# Design review: a minibinder against SlyX

Target, the SlyX protein from Rhodobacterales (possibly one domain of it): MDERIEAAEVQIAHLVRSVEDLSEVVARQAGEIAQLRRRVEMLLEREAEREADGVALIADQRPPHY

Starting design, a 92-residue minibinder: SQRELLYEKVKKFIDIIYDVGKLLLDNGGSDDEVEDLFDFGEKNIKLTQKEGKDIRREFLDDDEAEDIIDDIDDRFDDLFDDLDDKLDDLVN

Backbone model:
Amino acid sequence: MDERIEAAEVQIAHLVRSVEDLSEVVARQAGEIAQLRRRVEMLLEREAEREADGVALIADQRPPHY
Amino acid sequence: SQRELLYEKVKKFIDIIYDVGKLLLDNGGSDDEVEDLFDFGEKNIKLTQKEGKDIRREFLDDDEAEDIIDDIDDRFDDLFDDLDDKLDDLVN
Repeated sequence: MDERIEAAEVQIAHLVRSVEDLSEVVARQAGEIAQLRRRVEMLLEREAEREADGVALIADQRPPHY
Repeated sequence: SQRELLYEKVKKFIDIIYDVGKLLLDNGGSDDEVEDLFDFGEKNIKLTQKEGKDIRREFLDDDEAEDIIDDIDDRFDDLFDDLDDKLDDLVN
């Protein structure tokens, strides 16, 4: 039955799209976590530089970059 | 076919779950949090499998439909094995 087969294929295509949408949401959240981690790493690196350069030469006040 | 595309998209979803699991561990997440993430992934894959089989049963309720349903189960068994292997890689 061509109409029954087509209906099943349409429903499976909807399911394909639902899995894709879920993957996109999860991937977006992972990207946000990675961005936050990068910022934490930059803060930790600046803290390590302060400990290493505890002399008066630590005057570089450039804002962190994203 | 749409069925082959479905298997491909579920496999990609598993890869994303794995990458997020790595990210959690890199950011101080516990093994329990990774296990919860993989439980979330597994539940959605099980729902996808069930919905795929239900679609086939609803529209093609004959001997040929049973062969397709068996193929869905075989392919999803491979996907669950992949998910299990990836969890084991991260937490054991």

The site ran along one face of a long target helix. Target residues Ile12, Leu15, Val16, Val19, Leu22 and Val26 formed a hydrophobic stripe, with alanines and arginines toward both ends and Glu9 and Glu20 alongside. The starting design laid its first two helices against this face.

All structures and changes in binding described here were computational predictions, and none was checked by experiment.

## 1. F13V

Predicted affinity fell sharply with F13V relative to the starting design, the initial running best. In binder helix 1, Phe13 had rested against target Leu22 and Ser23. Valine probably could not fill the space left by the ring, though the variant could not be placed reliably on the target.

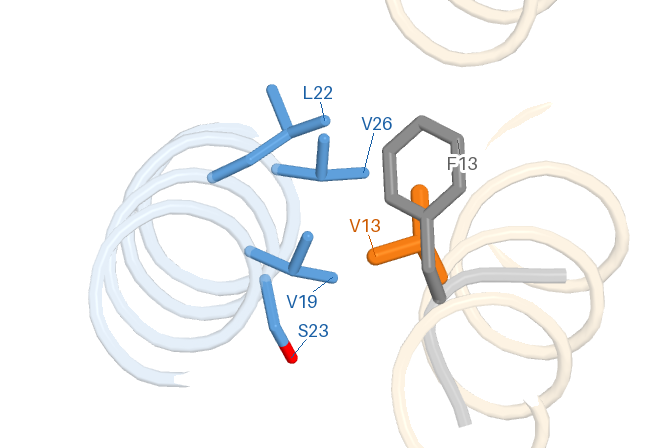
F13V beside target Val19, Leu22, Ser23 and Val26, with the old side chain gray, the new one orange and target residues blue. In every panel, a dashed line is a polar contact in that particular model; only those that persist from model to model count as bonds in the text.

## 2. F13S

With F13S, predicted affinity was far lower than for the starting design. No dependable binding geometry emerged. Serine, small and polar, fared much like hydrophobic valine, suggesting that the shared problem was losing a large side chain against target Leu22 and Ser23.

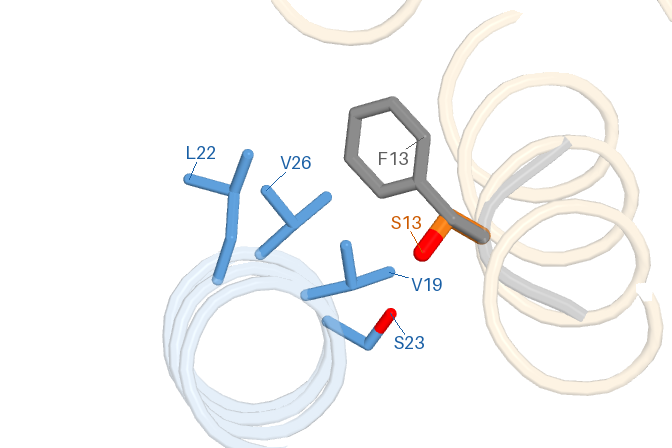
F13S laid onto the earlier design's pose, with target Val19, Leu22, Ser23 and Val26.

## 3. V10K

V10K caused a large fall in predicted affinity, leaving the starting design as the running best. Val10, in binder helix 1, had met target Val19 in the middle of the stripe. The variant's placement was uncertain, but burying a charged lysine there would plausibly be costly.

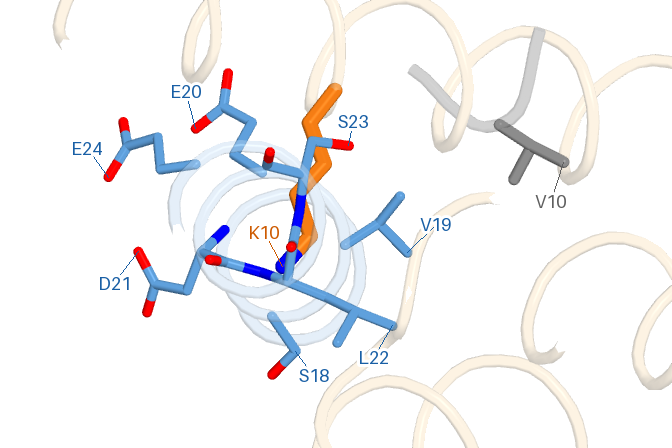
V10K superimposed on the earlier design's pose, with target residues Ser18 through Glu24.

## 4. T48I

Predicted affinity rose with T48I, and this variant became the running best. Thr48, in binder helix 2, had contacted target Leu15; isoleucine kept that contact and also reached target Val19. Replacing a hydroxyl with hydrocarbon probably suited these nonpolar neighbors. Elsewhere, binder Arg56 gained contact with target Ala8, while binder Phe59 lost a backbone hydrogen bond to target Arg4.

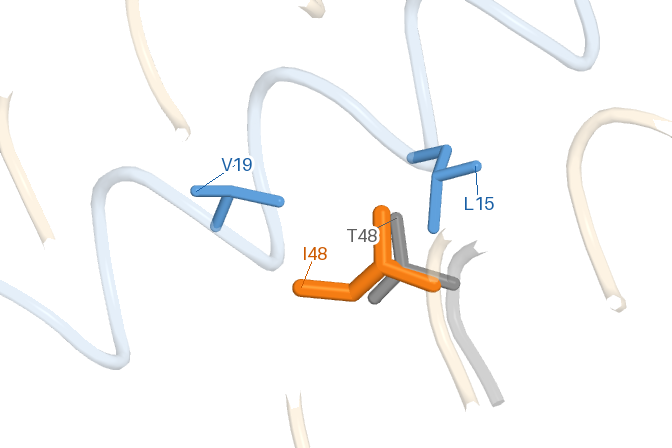
T48I with target Leu15 and Val19.

## 5. L60Y

Adding L60Y to the running best lowered predicted affinity, and it was not kept. Leu60, in a binder loop, had only grazed target Arg4 and Ile5. Tyrosine made fuller contact with Ile5, but neighboring binder Asp61 lost its salt bridge to Arg4. That loss may have outweighed the added packing.

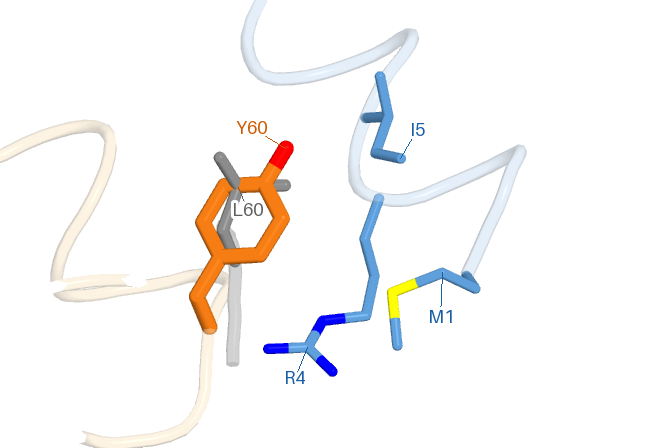
L60Y with target Met1, Arg4 and Ile5.

## 6. S1H/E51M

The S1H/E51M variant had far lower predicted affinity than the running best and was dropped. Ser1, at the binder's N-terminus, had brushed target Glu9, while Glu51 in binder helix 2 had lain against target Leu15. The modelled complex was too uncertain to explain the fall, and neither substitution was tested alone.

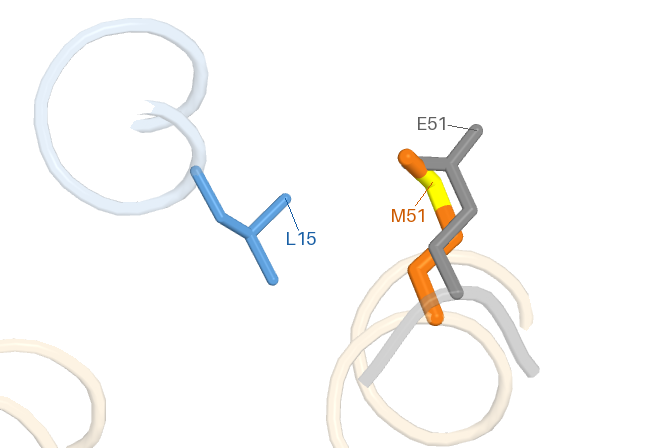
E51M with target Leu15.

## 7. I16K/F59L

Predicted affinity fell with I16K/F59L, so the T48I variant remained the running best. In binder helix 1, Lys16 kept isoleucine's contacts with target Val26 and Ala27 but lost Ser23. In binder helix 2, Leu59 kept target Ala7 and Ala8, lost Gln11 and formed a backbone hydrogen bond to Arg4.

Binder Phe13, Ile17 and Val20 gained contact with target Val26, while binder Leu23 parted from target Ala34. Either a charge beside the stripe or the missing aromatic ring could have been responsible.

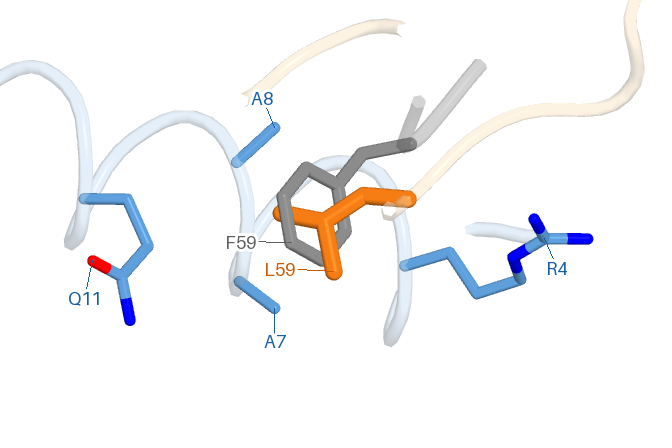
F59L with target Arg4, Ala7, Ala8 and Gln11.

## 8. V20S/G52A

V20S/G52A produced a large rise in predicted affinity, and both substitutions joined T48I in the running best. Val20 in binder helix 1 had sat against target Ala30, whereas serine only skimmed target Val26, Ala27 and Ala30. Position 52 in binder helix 2 had marginal contact with target Ile12 and Leu15 both before and after. Binder Leu24 newly engaged target Ile33.

These contacts hardly accounted for so large a change. Alanine favors a helix more than glycine does and may have steadied helix 2, while the smaller serine may have let helix 1 settle closer to the target. Neither substitution could be credited separately.

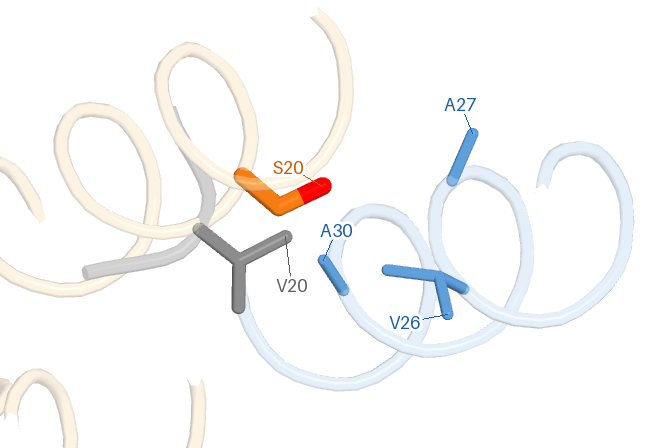
V20S with target Val26, Ala27 and Ala30.

## 9. N27Y/E33Q

Against the new running best, predicted affinity was lower for N27Y/E33Q, and the pair was discarded. Binder loop residue Asn27 had touched target Ala34 and hydrogen-bonded to Arg38; tyrosine preserved both interactions and added contact with target Arg37. In binder helix 2, Gln33 formed a hydrogen bond to Arg37 in place of glutamate's salt bridge. Losing the charge pair was a plausible cause, although tyrosine may have contributed.

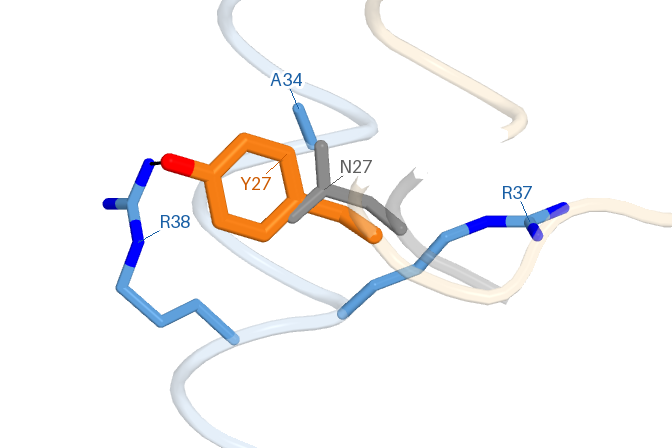
N27Y with target Ala34, Arg37 and Arg38.

## 10. I48V

I48V left predicted affinity about the same, and the running best retained Ile48. Valine still contacted target Leu15 and Val19, although binder Lys9 lost contact with Val19. Since valine is about the size of the original threonine, the earlier gain at this position probably owed more to nonpolar character than to length.

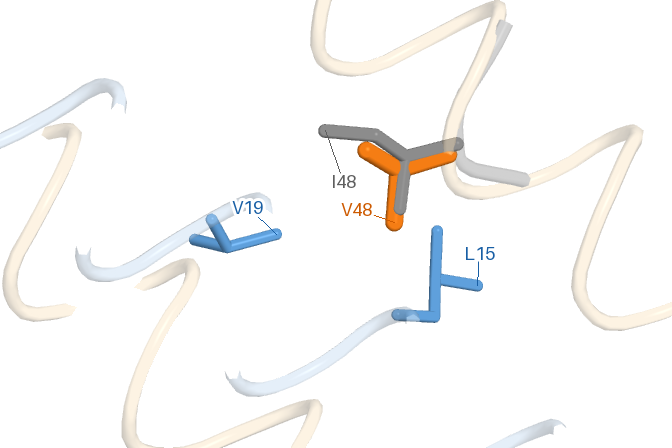
I48V with target Leu15 and Val19.

## 11. I17L

Predicted affinity was essentially unchanged by I17L, which was not carried forward. Ile17 in binder helix 1 had leaned on target Val26, which leucine scarcely reached. Farther away, binder Phe59 gained contact with target Arg4. The exact fit at position 17 appeared to matter little between these two similar side chains.

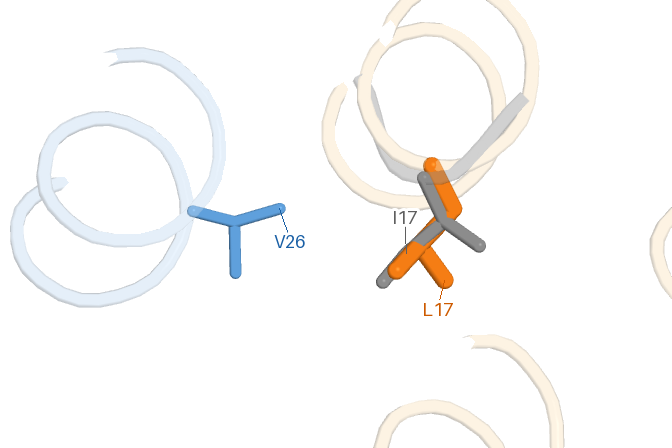
I17L with target Val26.

## 12. F59Y

With F59Y, predicted affinity held level, and the binder kept Phe59. Both rings covered target Ala7, Ala8 and Gln11. The short alanine side chains likely left room for a flat ring against the helix, and the added hydroxyl brought no evident benefit.

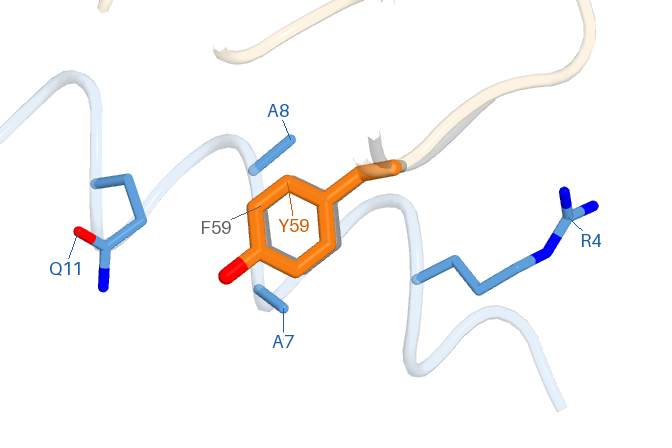
F59Y with target Arg4, Ala7, Ala8 and Gln11.

## 13. F13V

F13V, now made on the V20S/T48I/G52A background, again sent predicted affinity far lower and was rejected. Binder Phe13 had still been seated against target Leu22 and Ser23, and the valine variant had no trustworthy placement. The gains elsewhere apparently could not compensate for removing this ring.

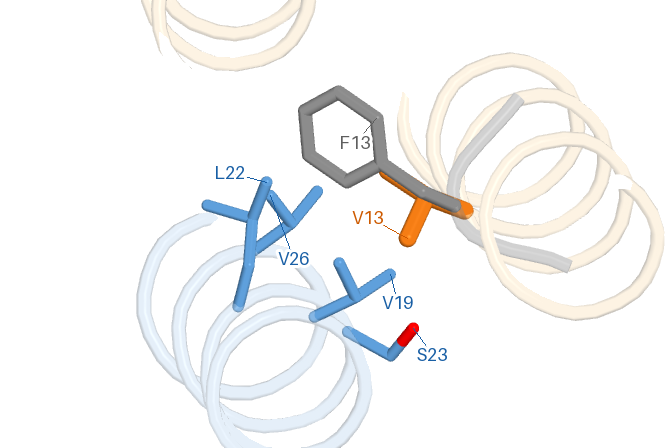
F13V with target Val19, Leu22, Ser23 and Val26.

## 14. L23A/E33D

Predicted affinity fell with L23A/E33D, and neither substitution was retained. Leu23 in binder helix 1 had covered target Ala30 and Ala34, and binder Glu33 had formed a salt bridge with target Arg37. Neither shorter replacement held a consistent target contact. Aspartate kept the charge but seemingly lacked the reach; how the cost divided between the substitutions remained unknown.

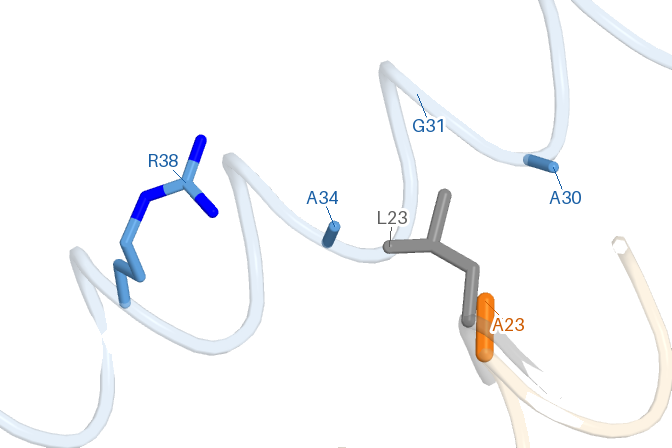
L23A with target Ala30, Gly31, Ala34 and Arg38.

## 15. R56Y

Predicted affinity was higher with R56Y, which entered the running best. Arg56 in binder helix 2 had formed a salt bridge with target Glu9. Tyrosine hydrogen-bonded to that glutamate instead and lay against target Ala8 and Ile12. Binder Phe59 also gained contact with target Arg4, and binder Glu64 with target Met1. Tyrosine probably suited this edge of the stripe because it could cover nonpolar surface while keeping a polar partner.

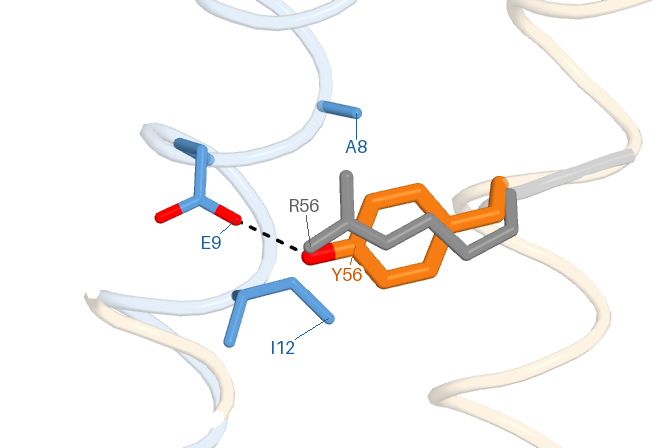
R56Y with target Ala8, Glu9 and Ile12.

## 16. E51Y

E51Y made little difference to predicted affinity and was not adopted. Glutamate and tyrosine at binder position 51 both contacted target Leu15, and the ring found no additional partner. A negative charge therefore seemed dispensable here, leaving the S1H/E51M result unexplained.

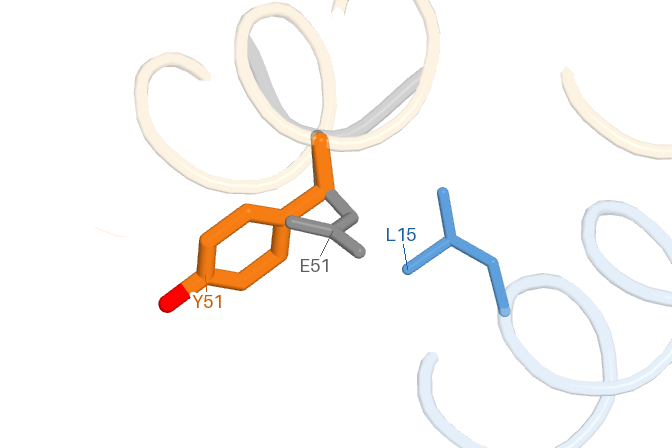
E51Y with target Leu15.

## The final design and what the target favors

The best design overall carried V20S/T48I/G52A/R56Y: SQRELLYEKVKKFIDIIYDSGKLLLDNGGSDDEVEDLFDFGEKNIKLIQKEAKDIYREFLDDDEAEDIIDDIDDRFDDLFDDLDDKLDDLVN

Its predicted affinity was far higher than that of the starting design, and its interface was modelled with confidence.

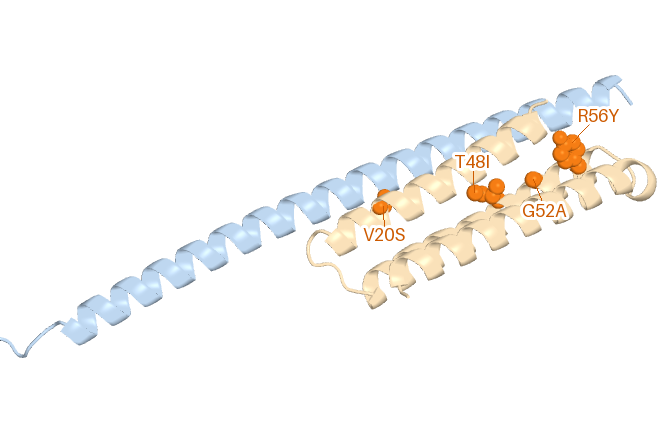
The final complex, with the target pale blue, the binder pale orange and side chains that differ from the start as orange spheres.

The predictions favored nonpolar cover along the target's central stripe. On the binder, that meant the large ring of Phe13 against target Leu22 and Ser23, Val10 against target Val19, and isoleucine or valine at position 48 against target Leu15 and Val19. Binder Ser20 and Ala52 were favored as a pair despite making little direct contact.

Toward the target's N-terminus, the predictions favored aromatic binder residues: tyrosine at 56 and either phenylalanine or tyrosine at 59. At the other end, they supported keeping binder Leu23 over the target's alanines and binder Glu33 opposite target Arg37, although this evidence, like that for binder Ile16, came only from paired substitutions.

The clearest things to avoid in the binder were a small residue at 13, lysine at 10 and the S1H/E51M pair. Extra packing alone was a poor guide, since predicted affinity fell in both variants that gained it while losing a salt bridge to a target arginine.